# Designing a nanobody against an aryl-sulfate sulfotransferase

The starting design is a 126-residue nanobody that sits against two helical stretches and the C-terminal tail of its target, an aryl-sulfate sulfotransferase from Methylocystis bryophila (possibly just one domain of it).

Target: MEKNLDPGPPQKRSITIAGHKTSVSLEAAFWNVLRQLALDEGSSLAALVAKVDAGRGKANLSSALRVYALERTARAE

Starting nanobody: EVQLVESGGGLVQPGGSLRLSCAASGRTSSINAMAWFRQAPGQEREFVAGINLNVNLILYADSVRGRFTNSRDNSKNTLYLQMNSLRAEDTAVYYCAASSNVGIQTMRRPEKMDYWGQGTLVTVSS

Structure prediction before any mutation:
């Protein structure tokens, strides 16, 4: 079954990180995967985003979140 | 409440194939993962393959990757496990399981499953 390769537009969400609102834009597929990864960790989506933000070093947050999702689903098909 | 019924087990020679089915019924709309586990005599249940239904991502245990294929039929709420190149160590009772509250990785954990089928026996023997 071939999947639709159109990722759709980035979806903007406001996430509170360390007491501050931060705007993050990601395609729906990444938001959906991140919500499932939050379930894996027993955390909220906001808490997962905050964790990735804290560990991203110099990478921008959207890129860090996409890489996080990719690495945690790399063995999935 | 969700009921899971497995079928398709049996006796097969090494190198052979079997296709297991798991039919889900009841309030299946709340289920976000379905998975196959297996248990050999004297062993604990181990994860075989599973699918997260919210993102349609499938995981396999390393021991079955490349030999088993997990799939489902959305119109029938049925999960399939196509098992090819079967080996003696694949002999086990195979269980279908489902959960309403797991992500992608935690569907590997049997204690996170809410519903279980009765099991179907697969024997791989000369």
């Amino acid at each position: 079954m071939e999947k639709n390769l159109d990722p759709g537009p980035p979806q903007k969400r406001s996430i509170t990180i360390a007491g501050h609102k931060t705007s993050v834009s990601l395609e729906a597929a990444f938001w959906n995967v991140l919500r499932q990864l939050a379930l894996d960790e027993g955390s909220s989506l906001a808490a997962l985003v905050a964790k990735v933000d804290a560990g991203r070093g110099k990478a921008n947050l959207s890129s860090a979140l996409r890489v996080y999702a990719l690495e945690r689903t790399a063995r999935a098909e | 409440e969700v009921q899971l019924v497995e079928s398709g087990g049996g006796l097969v020679q090494p190198g052979g194939s079997l296709r297991l089915s798991c039919a889900a019924s009841g309030r299946t709309s709340s289920i976000n993962a379905m998975a196959w586990f297996r248990q050999a005599p004297g062993q604990e249940r181990e994860f075989v393959a599973g699918i997260n239904l919210n993102v349609n991502l499938i995981l396999y245990a390393d021991s079955v990757r490349g030999r088993f294929t997990n799939s489902r039929d959305n119109s029938k709420n049925t999960l399939y496990l196509q098992m090819n190149s079967l080996r003696a160590e694949d002999t086990a009772v195979y269980y279908c399981a489902a959960s309403s509250n797991v992500g992608i990785q935690t569907m590997r954990r049997p204690e996170k499953m809410d519903y279980w089928g009765q099991g179907t026996l697969v024997t791989v023997s000369s």

Numbering runs sequentially along each chain, without an antibody numbering scheme. Nothing here is measured in a lab: the structures are computed, and each effect is judged from the predicted interface.

The nanobody's CDR2 loop meets target Gln36 through Asn52, Asn54 and Val55, and reaches target Thr73, Ala76 and Glu77 through residues 57 to 59. Framework residues Tyr60, Asp62 and Arg65 meet the tail at target Arg75 and Glu77. In CDR3, residues 103 to 106 all form backbone hydrogen bonds to target Asp40.

Each trial makes substitutions in the current lead, the best nanobody so far.

## Trial 1

Q: With Asn54Arg and Gln105Trp, is predicted binding tightened or loosened?

A: Greatly loosened, by the look of it. Asn54 in CDR2 rests on target Gln36, while Gln105 in CDR3 hydrogen-bonds to target Asp40 and Arg72. Both replacements are bulkier, but the variant has no reliable pose to show whether either is at fault. The starting design remains the lead.

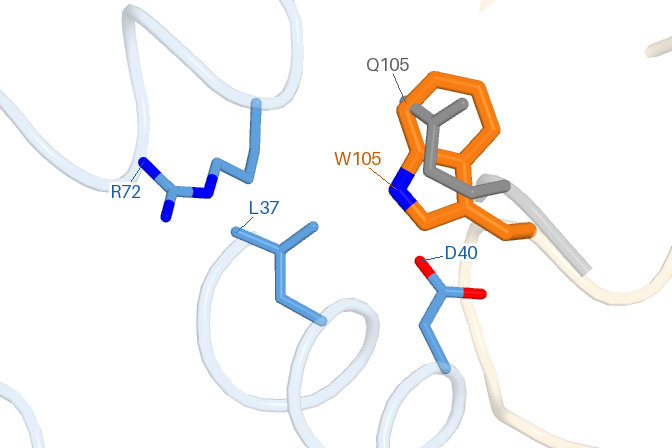
Gln105Trp, overlaid on the earlier pose near target Leu37, Asp40 and Arg72, with the old side chain gray, the new one orange and target residues blue. Each close-up shows one of several predicted models, with close polar atoms joined by dashes; some don't hold up in repeat predictions, and the text doesn't count them.

## Trial 2

Q: Is predicted binding better after Asn54Arg alone, or not?

A: Better, yes. Arginine still lies against target Gln36, and the binder's Asn32 in CDR1 gains a hydrogen bond to that glutamine. The benefit may therefore be indirect, through a small adjustment of the loops. Arg54 is carried forward.

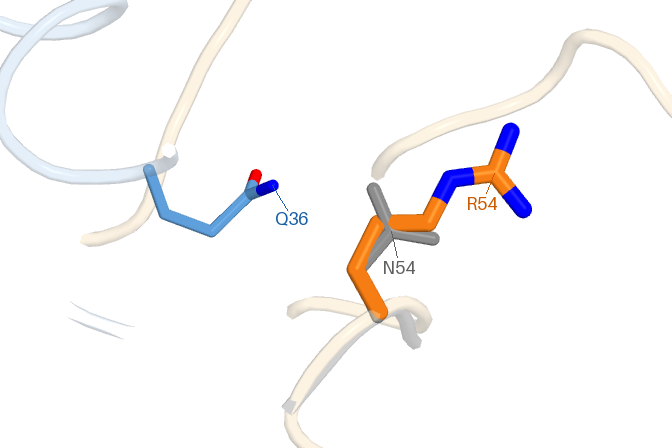
Asn54Arg beside target Gln36.

## Trial 3

Q: Is the Leu57Arg variant expected to hold onto the target as well as before?

A: No, far less well. Arginine keeps leucine's contacts with target Thr73 and Ala76 and adds a hydrogen bond to the Thr73 backbone. However, binder Ile58 and Tyr60 lose target Glu77, and binder Asp62 loses its salt bridge to target Arg75. The long, charged side chain seems to unsettle the tail. Leucine stays.

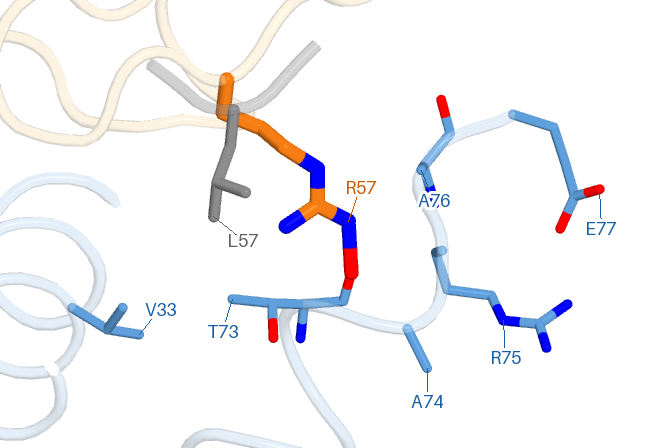
Leu57Arg with target Thr73, Arg75, Ala76 and Glu77.

## Trial 4

Q: Do Ile58Pro, Gln105Arg and Thr106Ser sacrifice predicted binding strength?

A: Yes, heavily. Proline, which has no backbone NH, loses Ile58's backbone hydrogen bond with target Glu77, and nearby tail contacts disappear too. Arg105 and Ser106 keep their hydrogen bonds but stop packing against target Asp40. Either set of losses could matter, and the lead is unchanged.

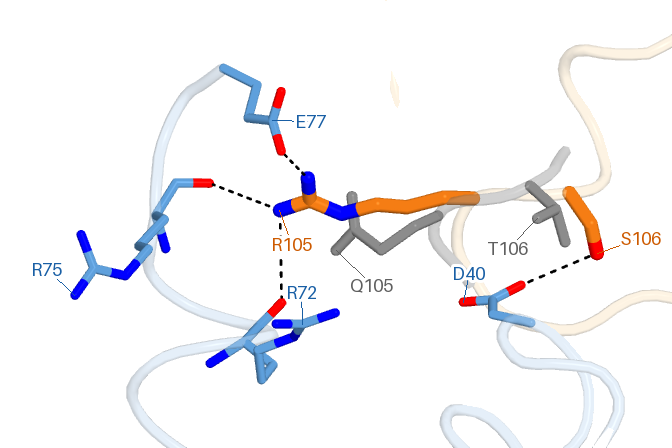
Gln105Arg and Thr106Ser with target Asp40, Arg72, Arg75 and Glu77.

## Trial 5

Q: With Asn32Gln, Leu57Met and Gly103Tyr, is modelled binding tightened or loosened?

A: Sharply loosened, with no dependable pose. In the lead, binder Asn32 bonds to target Gln36, Leu57 rests on target Thr73 and Ala76, and Gly103 brings its backbone up to target Asp40. A tyrosine ring may crowd that close approach, though its effect is not isolated. All three are dropped.

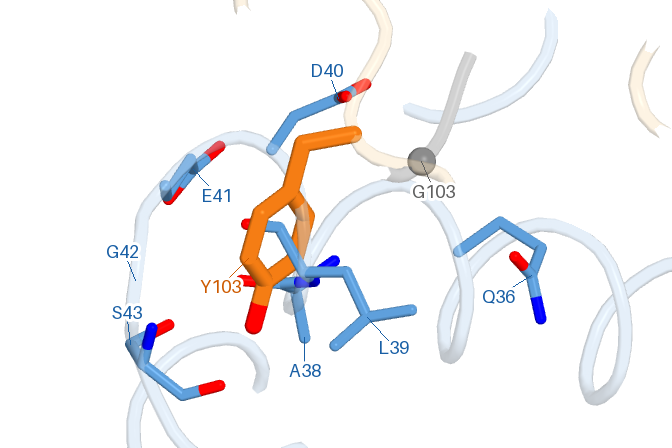
Gly103Tyr, overlaid on the earlier pose near target Gln36, Leu39 and Asp40.

## Trial 6

Q: Is computed binding better after Asn52Gln, Gly103Pro and Thr106Phe, or not?

A: It is much worse, and the placement is uncertain. Glutamine lengthens a hydrogen-bond partner of target Gln36. Proline removes a backbone NH beside target Asp40, and phenylalanine removes the hydroxyl that bonds to it. Any of these could weaken the polar network, and none is kept.

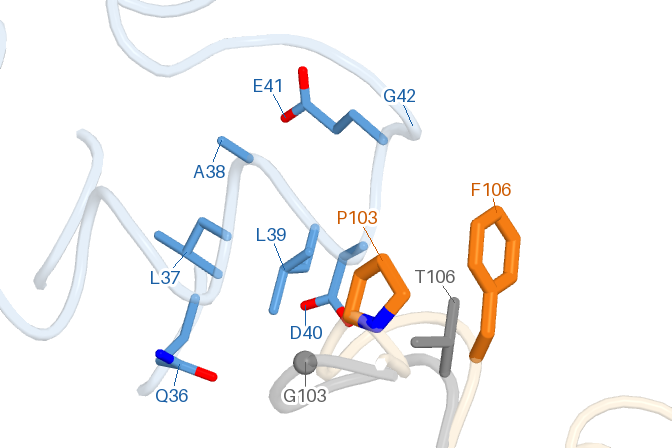
Thr106Phe and Gly103Pro, overlaid on the earlier pose around target Leu39 and Asp40.

## Trial 7

Q: With Ile58Tyr, Ile104Asn and Thr106Asn, should the modelled nanobody hold on as well as before?

A: No, its predicted hold is far weaker. Ile58 pairs with the backbone of target Glu77, Ile104 covers target Gln36, and Thr106 bonds to target Asp40. The asparagines may sacrifice nonpolar packing and hydrogen-bond geometry, but there is no trustworthy pose to confirm it. The lead stands.

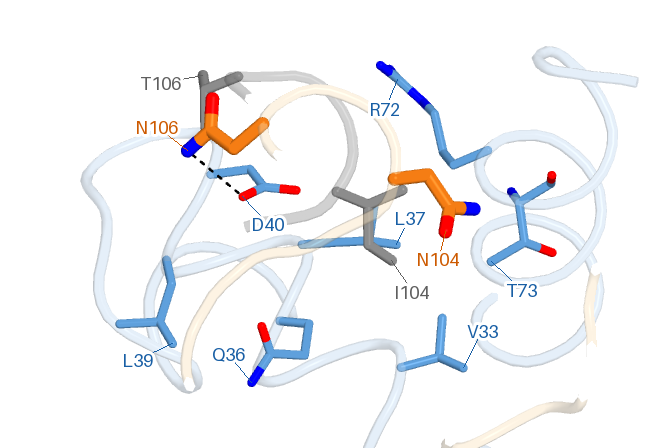
Ile104Asn and Thr106Asn near target Gln36, Leu37 and Asp40.

## Trial 8

Q: Does Asn32Met in the binder sacrifice predicted binding strength?

A: Yes, a great deal. Methionine reaches target Leu39 but gives up the hydrogen bond to target Gln36, and binder Val55 loses contact with that glutamine too. This single substitution suggests that the polar link is worth more than a new hydrophobic contact. Asparagine stays.

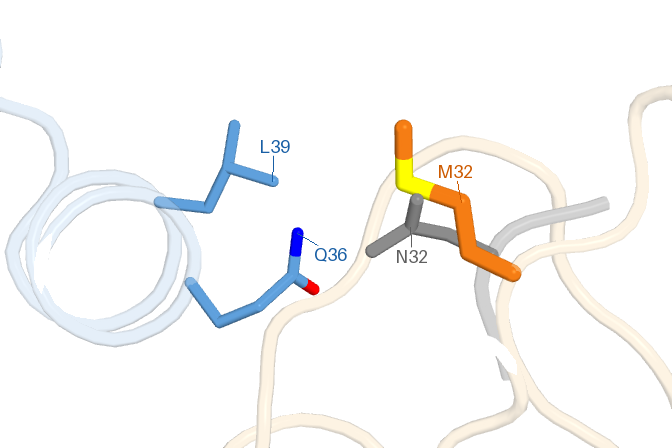
Binder Asn32Met with target Gln36 and Leu39.

## Trial 9

Q: With Asn52Lys and Leu57Met, is predicted binding tightened or loosened?

A: Much loosened, it appears, with no settled pose. Lysine replaces a short amide bonded to target Gln36 with a long, charged chain. Methionine replaces the branched leucine on target Thr73 and Ala76 with a more flexible one. Their effects cannot be separated, and both are discarded.

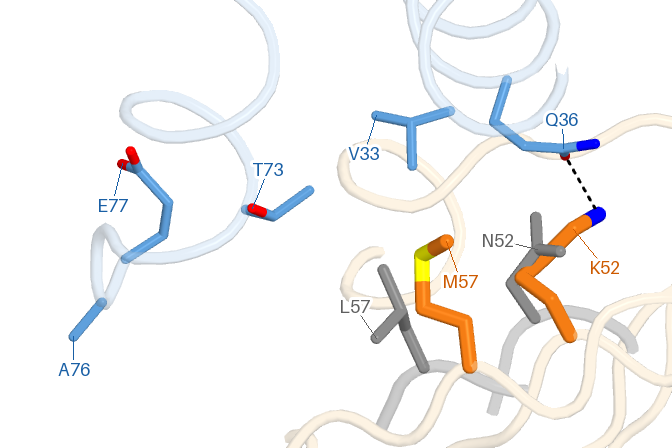
Leu57Met and Asn52Lys near target Gln36, Thr73 and Ala76.

## Trial 10

Q: Is predicted binding better after Leu59Ile, Ser100Val and Gln105Trp, or not?

A: Better, yes, and all three enter the lead. Tryptophan keeps glutamine's hydrogen bonds and its packing on target Asp40, while spreading onto target Arg72, Arg75 and Ala76. Ile59 still touches target Ala76, position 100 in CDR3 has no lasting target contact before or after, and binder Arg65 loses its bond to the backbone of target Arg75.

A broad ring suits the flat faces of arginines, but it cannot take sole credit. Trial 1 also had Arg54 and Trp105, so the changes at 59 or 100 seem to matter, for reasons the contacts do not reveal.

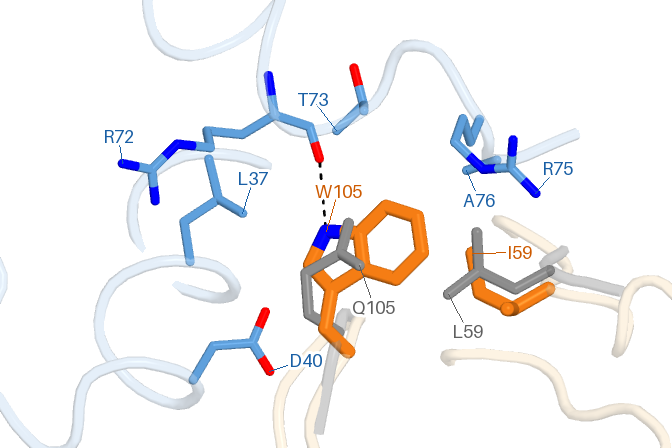
Gln105Trp and Leu59Ile with target Asp40, Arg72, Arg75 and Ala76.

## Trial 11

Q: Is the Ile58His variant expected to hold onto the target as well as before?

A: Yes, about as well. Histidine preserves the backbone bond with target Glu77 and adds packing against it, while binder Arg65 regains its bond to target Arg75. These extras bring no clear gain, suggesting that position 58 works mainly through its backbone. The lead keeps isoleucine.

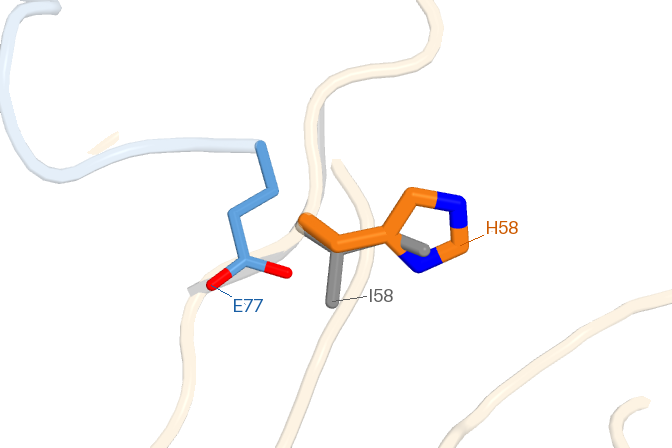
Ile58His beside target Glu77.

## Trial 12

Q: Do Val55Arg, Val102Ile and Gly103Arg sacrifice modelled binding strength?

A: Yes, severely, and no convincing pose emerges. Val55 sits against target Asn32, Val33 and Gln36, Val102 grazes target Gln36 and Leu39, and Gly103 bonds to target Asp40. All three grow larger, so crowding along this helix is a plausible cause. None is retained.

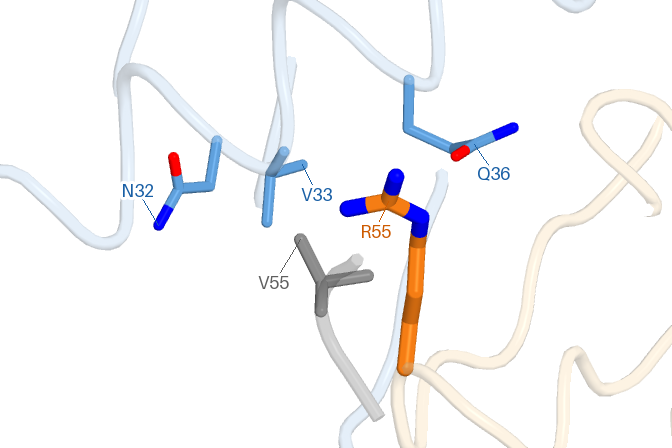
Val55Arg near target Asn32, Val33 and Gln36.

## Trial 13

Q: With Asn32Leu and Asn52Ser in the binder, is predicted binding tightened or loosened?

A: Greatly loosened, by the look of it. Both asparagines hydrogen-bond to target Gln36. Leucine's side chain cannot do so, and serine may be too short, though the pose is too uncertain to tell. The lead keeps both asparagines.

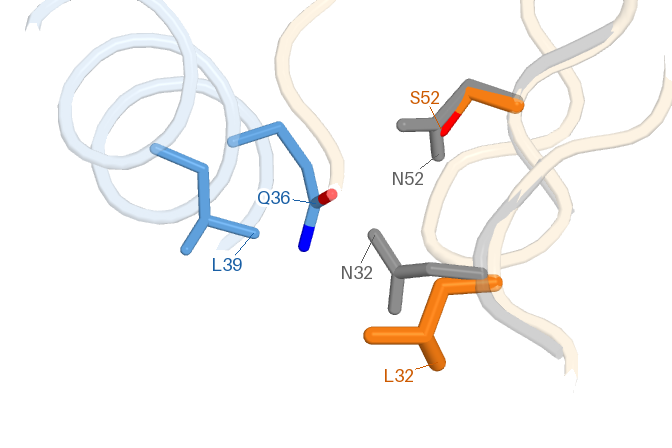
Binder Asn32Leu and Asn52Ser, overlaid on the earlier pose near target Gln36 and Leu39.

## Trial 14

Q: Is computed binding better after Val55Ala and Ile59Val, or not?

A: Better, yes. Alanine gives up target Asn32 but still meets target Val33 and Gln36, and Val59 now only brushes target Ala76. Binder Arg65 recovers its backbone bond to target Arg75, although that brought no clear gain in trial 11. Smaller side chains may let CDR2 settle more comfortably. Both substitutions are carried forward, with the credit undivided.

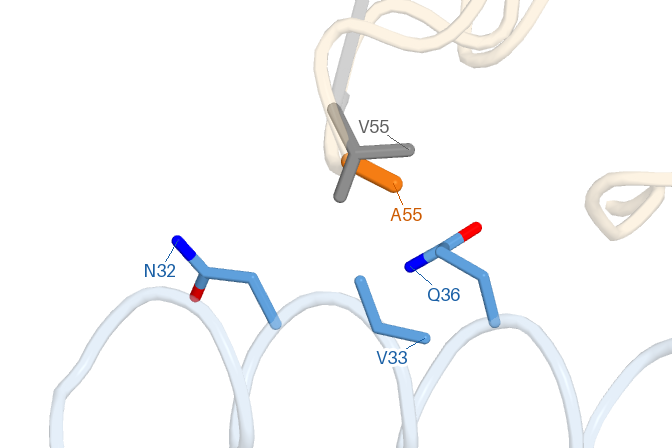
Val55Ala against target Asn32, Val33 and Gln36.

## Trial 15

Q: Is the variant with Ala55Gln, Ile58Lys and Gly103His predicted to hold on as well as before?

A: No, far less well, and its position is unresolved. Glutamine adds bulk beside target Val33 and Gln36, as histidine does beside target Asp40. Lysine could in principle attract target Glu77, but any benefit is hidden in this combination. The lead is unchanged.

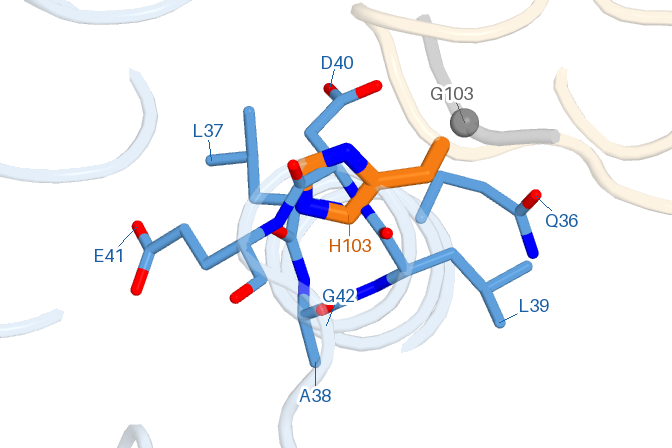
Gly103His, overlaid on the earlier pose near target Gln36, Leu39 and Asp40.

## Trial 16

Q: Do the binder substitutions Asn32His and Trp105Tyr sacrifice predicted strength?

A: Yes, substantially. Histidine loses the bond to target Gln36 and only skims target Leu39. Tyrosine keeps the hydrogen bonds and packs against target Leu37, Asp40 and Arg72, but loses target Arg75 and Ala76. Binder Leu57 and Ile58 also lose target Ala76 and Glu77, respectively. With two regions disturbed, either substitution could be responsible, and neither is kept.

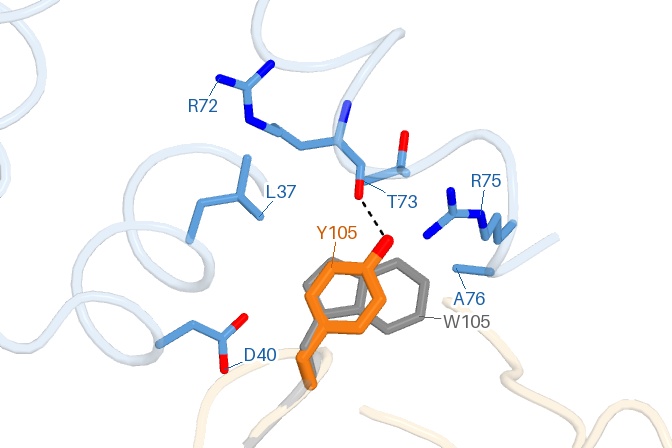
Trp105Tyr with target Leu37, Asp40, Arg72, Arg75 and Ala76.

## Trial 17

Q: With Val59Leu, Trp105Gln and Thr106Ser, is modelled binding tightened or loosened?

A: Loosened by a wide margin. Leucine restores packing on target Ala76, but glutamine gives up the ring's contacts with target Arg75 and Ala76. Serine, lacking threonine's methyl group, stops packing on target Asp40. The hydrogen bonds survive, which suggests that packing around them also counts. The lead stands.

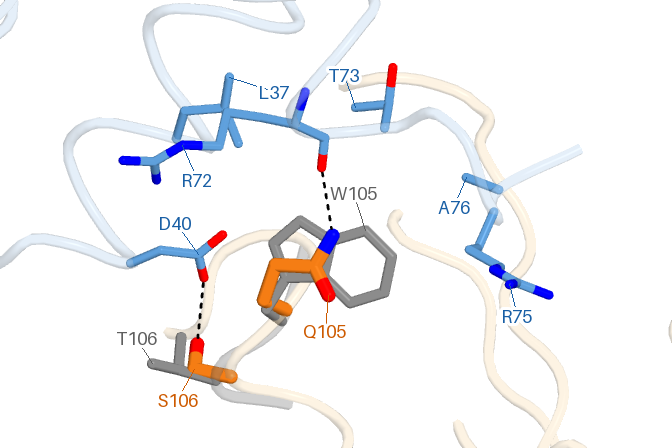
Trp105Gln and Thr106Ser with target Asp40, Arg72, Arg75 and Ala76.

## Trial 18

Q: Is predicted binding better after Leu57Val and Ile104Pro, or not?

A: It is much worse, with no reliable pose. Valine shortens the side chain reaching target Thr73 and Ala76. Proline replaces an isoleucine that covers target Gln36 and Leu37, and probably breaks its backbone bond to target Asp40. Both are dropped.

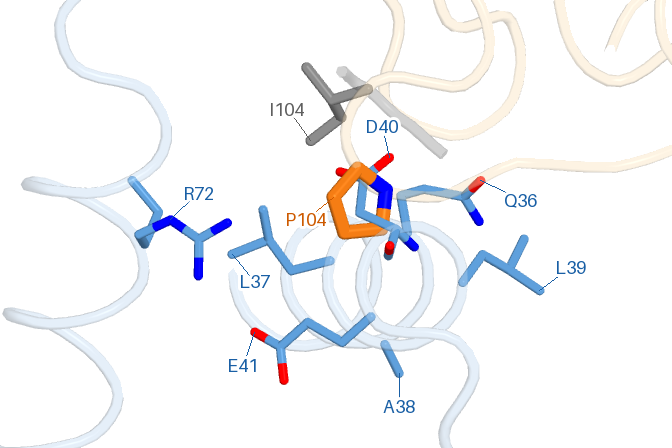
Ile104Pro, overlaid on the earlier pose near target Gln36, Leu37 and Asp40.

## What the predictions favor

The best design comes from trial 14. It differs from the start by Asn54Arg, Val55Ala, Leu59Val, Ser100Val and Gln105Trp, and is predicted to bind far better, with a confidently modelled interface.

Final nanobody: EVQLVESGGGLVQPGGSLRLSCAASGRTSSINAMAWFRQAPGQEREFVAGINLRANLIVYADSVRGRFTNSRDNSKNTLYLQMNSLRAEDTAVYYCAASVNVGIWTMRRPEKMDYWGQGTLVTVSS

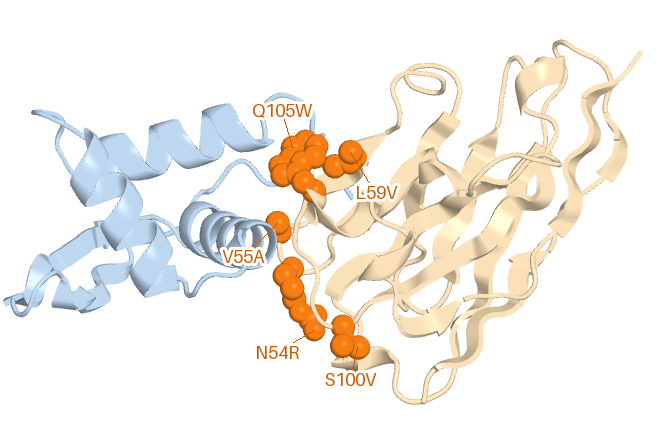
The final complex, with the target pale blue, the binder pale orange and side chains that differ from the start as orange spheres.

At target Gln36, the predictions favor short amide partners at binder positions 32 and 52, arginine at 54 and a small nonpolar residue at 55. At target Asp40, they favor an intact CDR3 backbone from 103 to 106, with glycine at 103, hydrophobic isoleucine at 104 and threonine's hydroxyl and methyl at 106. Tryptophan at 105 extends the interface to the target's tail, though its gain appears only alongside the changes at 59 and 100.

Along that tail, the favored binder has leucine at 57, a backbone at 58 that can pair with target Glu77, and framework support from Tyr60 and Arg65. Position 58 accepts isoleucine or histidine.

The clearest things to avoid are methionine at binder position 32 and arginine at 57, each tested alone. Prolines at 58, 103 or 104, larger residues at 55 or 103, and replacements at 52 or 106 also accompany large predicted losses, but only in combinations, so those warnings are less certain.